User: Which surface does this nanobody cover on its target, the bacterial leucine-responsive regulatory protein Lrp?

Target: MDKIDLQILQILQKKARIPNVEVARTIGMAPSAVLERIKKLEASGVIQGYEVRLNADMFHRAMVAFIEITVSDPVDFPEIGDALAAIDQVQEVHYLAGQDCLMIKLRVKDNRELESLLLTRINNIQAVSSTRTRIALSTFKESAKIAIDITS

Starting nanobody: EVQLLESGGGEVQPGGSLRLSCAASGFTSDNSYMSWYRQAPGKQREWVSTISYDGDIKYAESVKGRFTISRDNAKNTLYLQMSSLRAEDTAVYYCAKLIPDLEDGELHIHPYWGQGTLVTVKP

Expert: It covers a helical stretch from target R112 to T120, the following loop, and a strand from S129 to R134. The binder's Y33, Y37, W47 and T50 meet the helix, while its CDR3 loop pairs with the strand through backbone hydrogen bonds. Numbering is sequential along each chain and follows no antibody scheme. Every structure and effect here is predicted; none is measured.

User: Do the binder swaps Y33M and L107Y raise, lower or preserve binding?

Expert: They lower predicted binding. Binder Y33, in CDR1, hydrogen-bonds to target E115 and rests against E115 and L119, while L107, in CDR3, bonds to target T133 through its backbone. Methionine lacks tyrosine's hydroxyl and ring, which may matter, but the variant has no reliable pose and neither swap is isolated.

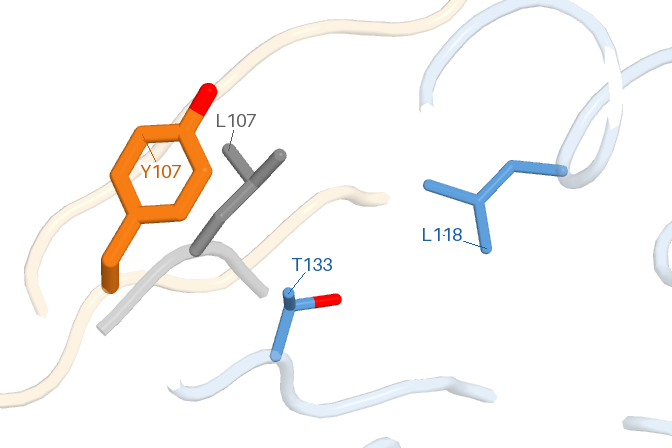
L107Y near target L118 and T133, with the old side chain gray, the new one orange and target residues blue. Throughout, dashed lines are the polar contacts of just the one model drawn; the text follows the consensus of the predictions, so the two can differ.

User: What would you expect from D56E with P111N?

Expert: Expect stronger binding, probably. In CDR2, the longer E56 reaches a salt bridge with target R112, though it stays near the like-charged E115. In CDR3, proline only leans on target S129; asparagine keeps that contact and adds hydrogen bonds to N123 and the backbones of V128 and S129. Either swap could help, and both enter the parent sequence, the best design so far.

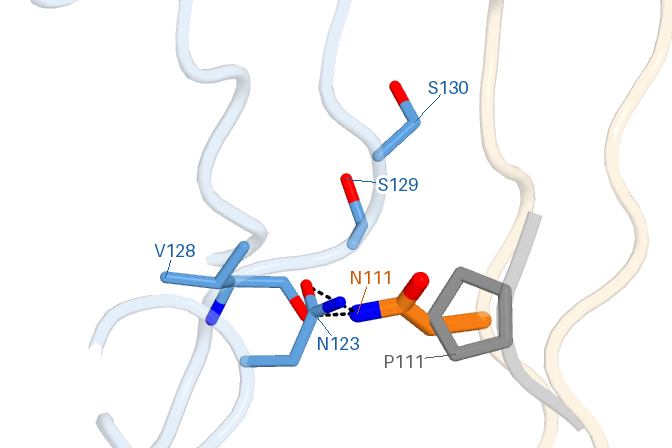
P111N beside target N123, V128, S129 and S130.

User: Does H108N with H110S make the binder stick better?

Expert: No, predicted binding is worse. In CDR3, N108 keeps histidine's hydrogen bond and packing with target R132, and position 110 still only grazes S129 and S130. The cost may lie elsewhere: binder L98 loses its contact with target N123, and binder N111 its bond to V128.

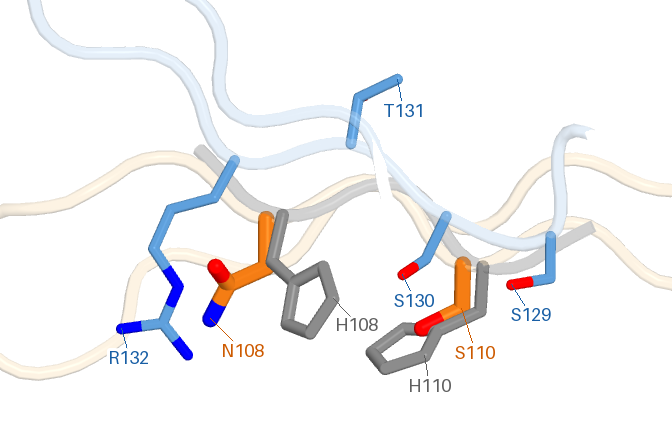
H108N and H110S along target S129 to R132.

User: Would Y33L with E103R give a stronger or weaker binder?

Expert: Much weaker, as modelled, with no dependable pose. Leucine cannot supply Y33's hydrogen bond to target E115. Binder E103, in CDR3, forms a salt bridge with target R132, so arginine could turn attraction into repulsion. Both losses are plausible causes.

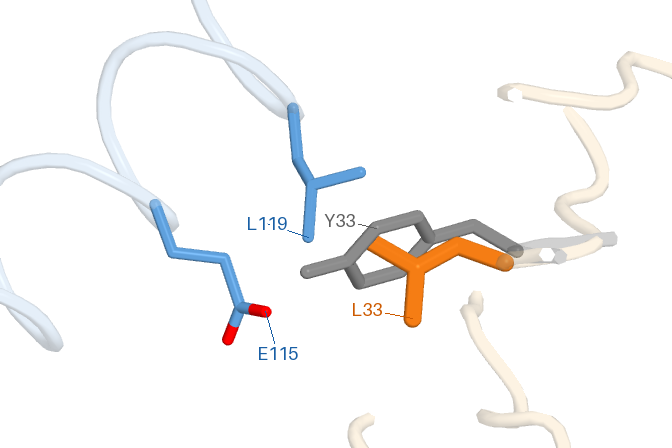
Y33L beside target E115 and L119.

User: Tag the variant with I99P and N111P as better, worse or a tie.

Expert: Far worse in the prediction, which cannot place the binder confidently. Proline cannot donate the hydrogen bonds that N111 offers the target. Yet the starting design docks with P111, so I99P may contribute: although I99 has no steady target contact, proline there could distort CDR3.

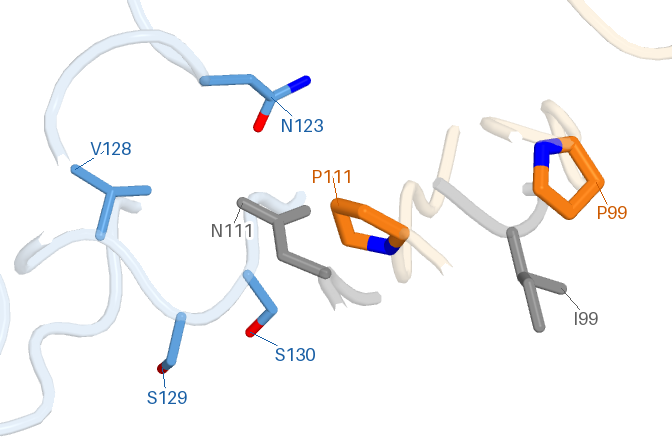
N111P and I99P, with target N123, V128, S129 and S130.

User: What is the expected outcome of E56L with L107Y?

Expert: Probably diminished binding. L56 gives up the salt bridge to target R112 and finds no lasting contact, while Y107 retains the backbone bond to T133. The lost charge pair is the visible explanation, though the bulkier tyrosine may also cost something.

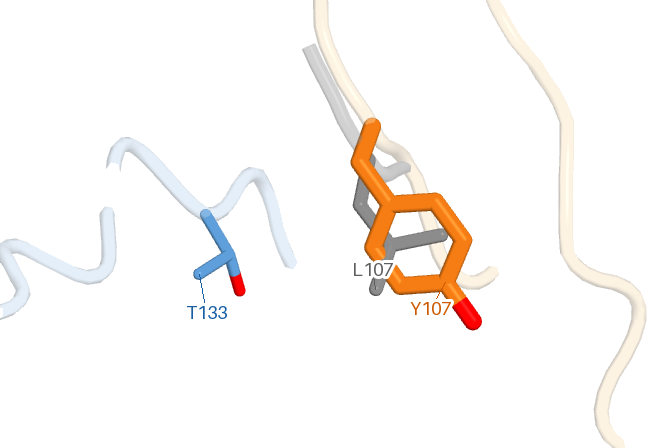
L107Y beside target T133.

User: Do L107M and H110R raise, lower or preserve binding?

Expert: They raise predicted binding. M107 keeps the same backbone bond to target T133. Where H110 brushes target S129 and S130, R110 sits near the positive R132, normally an unfavorable arrangement. These contacts do not explain the gain. Both swaps join the parent sequence.

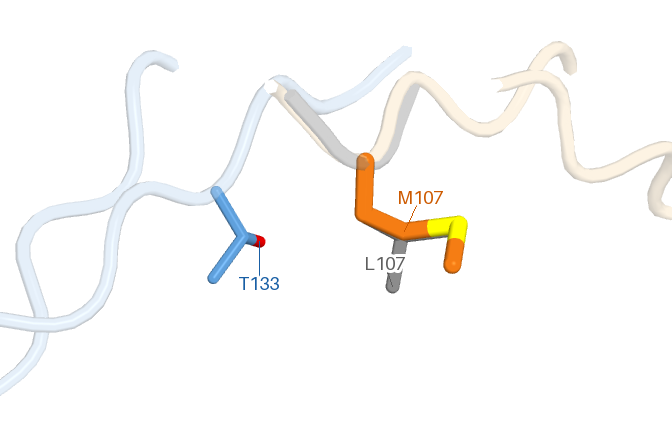
L107M beside target T133.

User: What would you expect if K58L and P100V were applied?

Expert: Expect tighter binding. In CDR2, K58 forms a salt bridge with target E115 but lies near the like-charged R112; leucine drops both interactions and lightly touches those residues and L119. Position 100, in CDR3, has no steady contact before or after.

Elsewhere, the backbone of binder R45 gains a hydrogen bond to target N124, binder H108 loses one to S130, and binder R110 no longer crowds R132. Reduced repulsion may explain the improvement, and both swaps are carried forward.

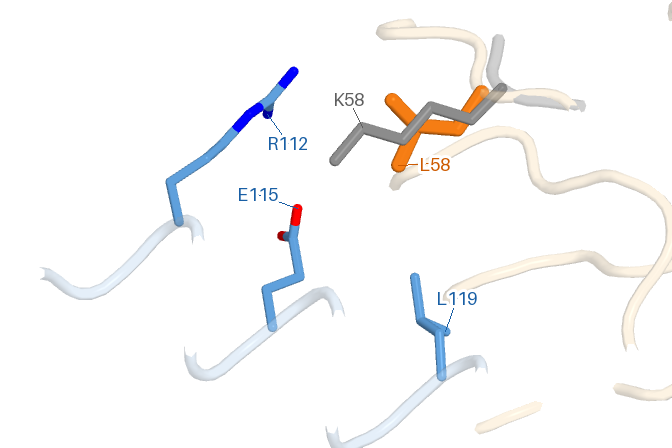
K58L near target R112, E115 and L119.

User: Does S35H with N111L improve the binder's hold?

Expert: No, computed binding is far worse, and no convincing pose emerges. Leucine lacks the amide with which N111 bonds to target N123 and V128. Binder S35, in CDR1, just reaches target L119, and histidine may be too large there.

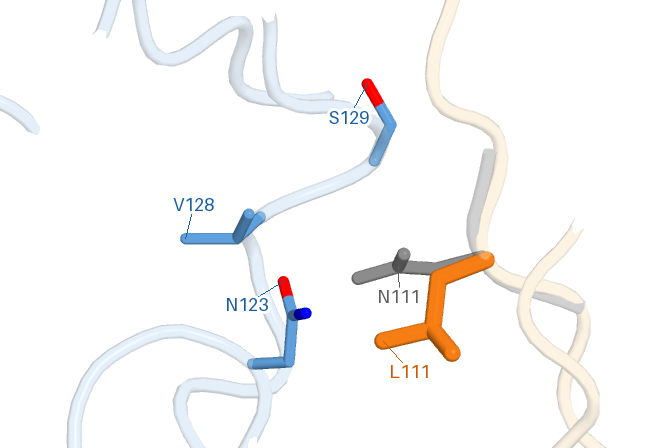
N111L laid onto the earlier design's pose, with target N123, V128 and S129.

User: With Y53W and H108E, would you call the binder stronger or weaker?

Expert: Neither; predicted binding is comparable. Position 53, in CDR2, makes no steady contact with either ring. E108 lies against target R132 as histidine does and adds a salt bridge, perhaps redundant because binder E103 and E106 already pair with that arginine. The parent sequence stays unchanged.

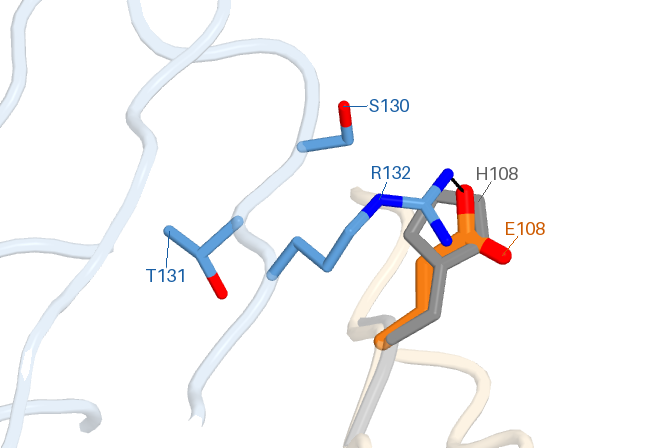
H108E beside target S130, T131 and R132.

User: Is the variant with L58Y and N111F better, worse or a tie?

Expert: Much worse, by prediction. F111 packs against target N123 and S129 to T131 and keeps the backbone bond to S129, but asparagine's bonds to N123 and V128 disappear. Y58 only skims target R112 and E115. Binder Y37 gains a bond to N123 while binder R45 loses its bond to N124. Added packing seems a poor substitute for the amide, although L58Y may share the blame.

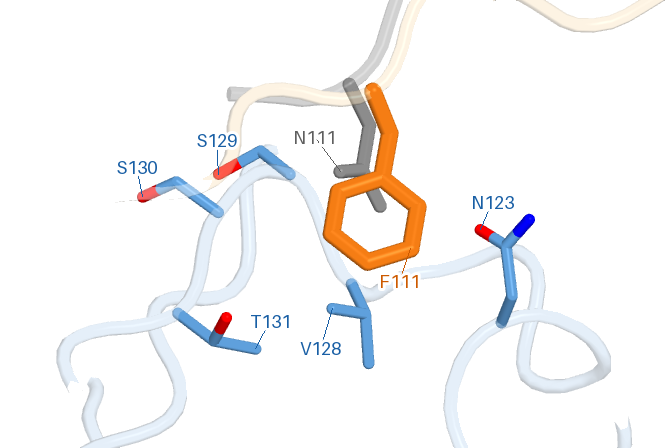
N111F among target N123 and V128 to T131.

User: What outcome is expected for S35K with H108Q?

Expert: Probably greatly diminished binding, with no trustworthy pose. Lysine puts a long, charged chain where a small serine borders the hydrophobic target L119. Glutamine may also alter the packing of position 108 against target R132, so the cause remains uncertain.

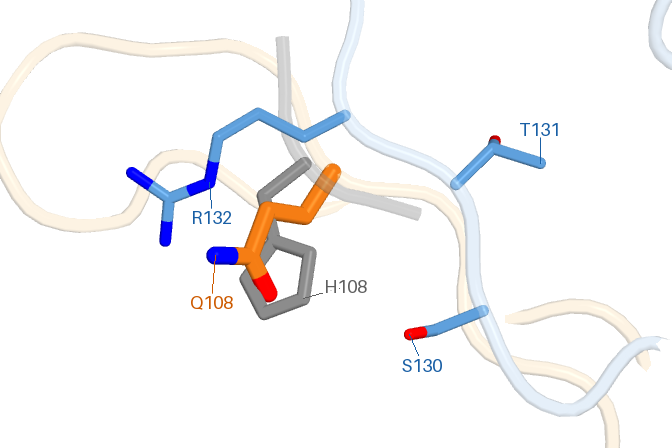
H108Q near target S130, T131 and R132.

User: Do Y33E and E106L raise, lower or preserve binding?

Expert: They lower it sharply in the model, leaving the binder's placement unsettled. Glutamate replaces Y33's ring with a negative charge that could repel target E115. In CDR3, E106 packs and forms salt bridges with target R132 and R134, and leucine cannot make those charge pairs.

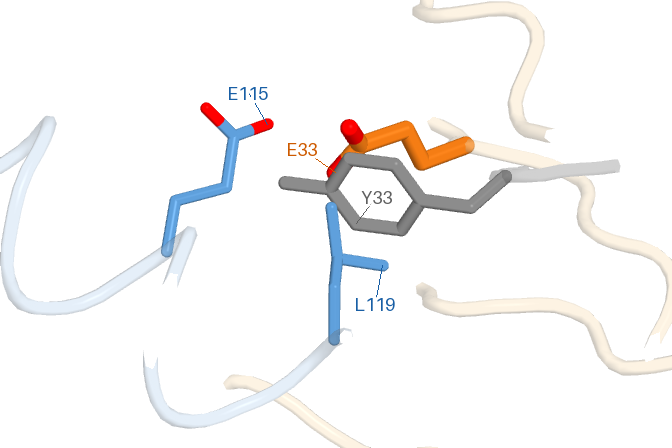
Y33E beside target E115 and L119.

User: What should I expect from Y33V with S35T?

Expert: Expect much weaker binding. V33 loses the hydrogen bond and packing with target E115 and scarcely reaches L119, while T35 keeps serine's faint contact with L119. Binder E106 also stops packing against target R132. Losing the tyrosine is the likelier cause, though it is not isolated.

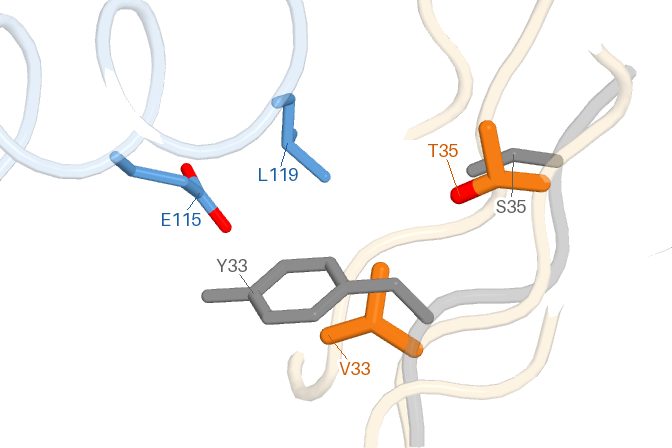
Y33V and S35T near target E115 and L119.

User: Does E103Y with I109T help the binder stick?

Expert: No, predicted binding falls a long way. Y103 loses the salt bridge to target R132. In CDR3, T109 keeps the backbone pairing with target T131 and adds hydrogen bonds to it, yet binder R45 and L98 lose their respective bond to N124 and packing with N123. The new bonds apparently cannot offset the lost charge pair and nonpolar bulk.

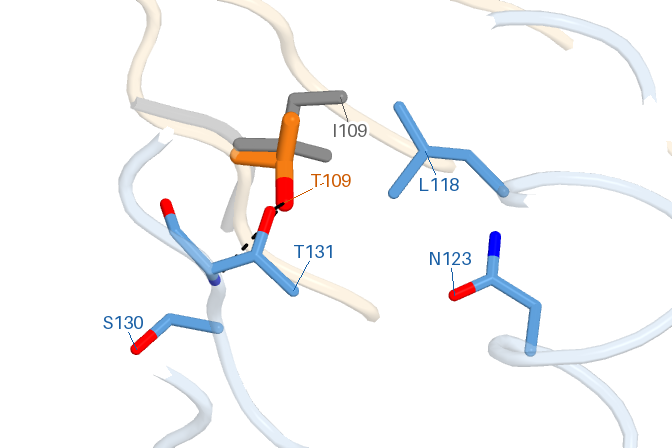
I109T among target L118, N123, S130 and T131.

User: Would T50R with R110G be stronger or weaker?

Expert: Far weaker, as computed, without a credible pose. Binder T50, in CDR2, sits against target L119, where a large charged arginine probably fits poorly. R110 has only glancing contact with target S129 and S130, but glycine could loosen CDR3.

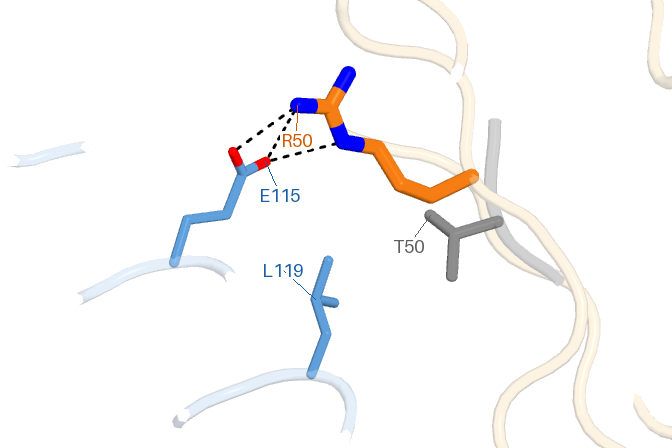
T50R near target E115 and L119.

User: How would you tag E56D with I109P: better, worse or tie?

Expert: Worse by a wide predicted margin, with no reliable docking. Proline lacks a backbone NH and could disrupt I109's pairing with target T131. The shorter D56 may lose the salt bridge to target R112, but the starting design docks with it, making proline the stronger suspect.

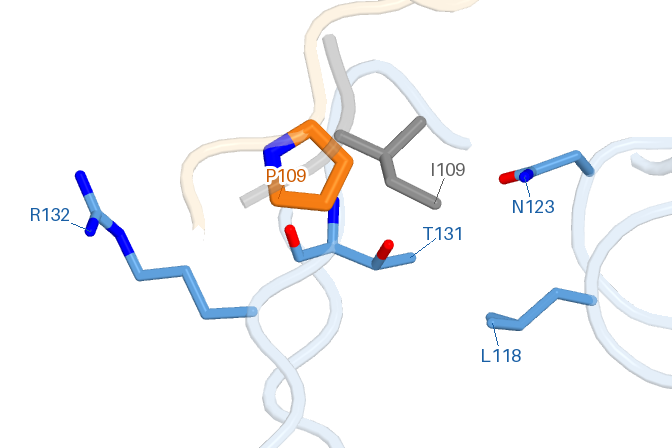
I109P laid onto the earlier design's pose, with target L118, N123, T131 and R132.

User: Which design is best overall, and what does this target want?

Expert: The best carries D56E, K58L, P100V, L107M, H110R and P111N. It is predicted to bind far better than the start, with moderate confidence in its interface.

Final nanobody: EVQLLESGGGEVQPGGSLRLSCAASGFTSDNSYMSWYRQAPGKQREWVSTISYDGEILYAESVKGRFTISRDNAKNTLYLQMSSLRAEDTAVYYCAKLIVDLEDGEMHIRNYWGQGTLVTVKP

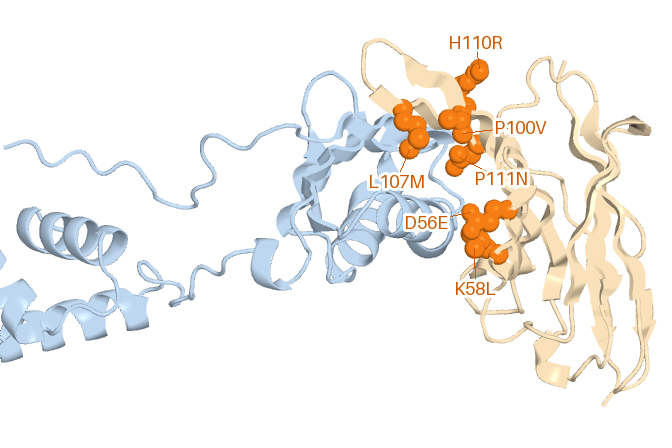
The final complex, with the target pale blue, the binder pale orange and side chains that differ from the start as orange spheres.

Because the swaps come in pairs, individual preferences are inferences. At the target helix, the predictions favor binder Y33, whose ring and hydroxyl suit L119 and E115, small residues at 35 and 50, glutamate at 56 to reach R112, and leucine at 58. The binder's framework residues Y37, R45 and W47 extend the contact across the helix and loop.

Along the target strand, they favor backbone pairing through binder M107 and I109, with acidic E103 facing R132 and E106 facing both R132 and R134. Binder N111 supplies a compact amide for target N123 and the V128 backbone.

They argue against replacing binder Y33, putting bulky or charged residues at 35 or 50, removing the acids at 56, 103 or 106, placing proline or threonine at 109, and trading the hydrogen bonds of N111 for hydrophobic bulk.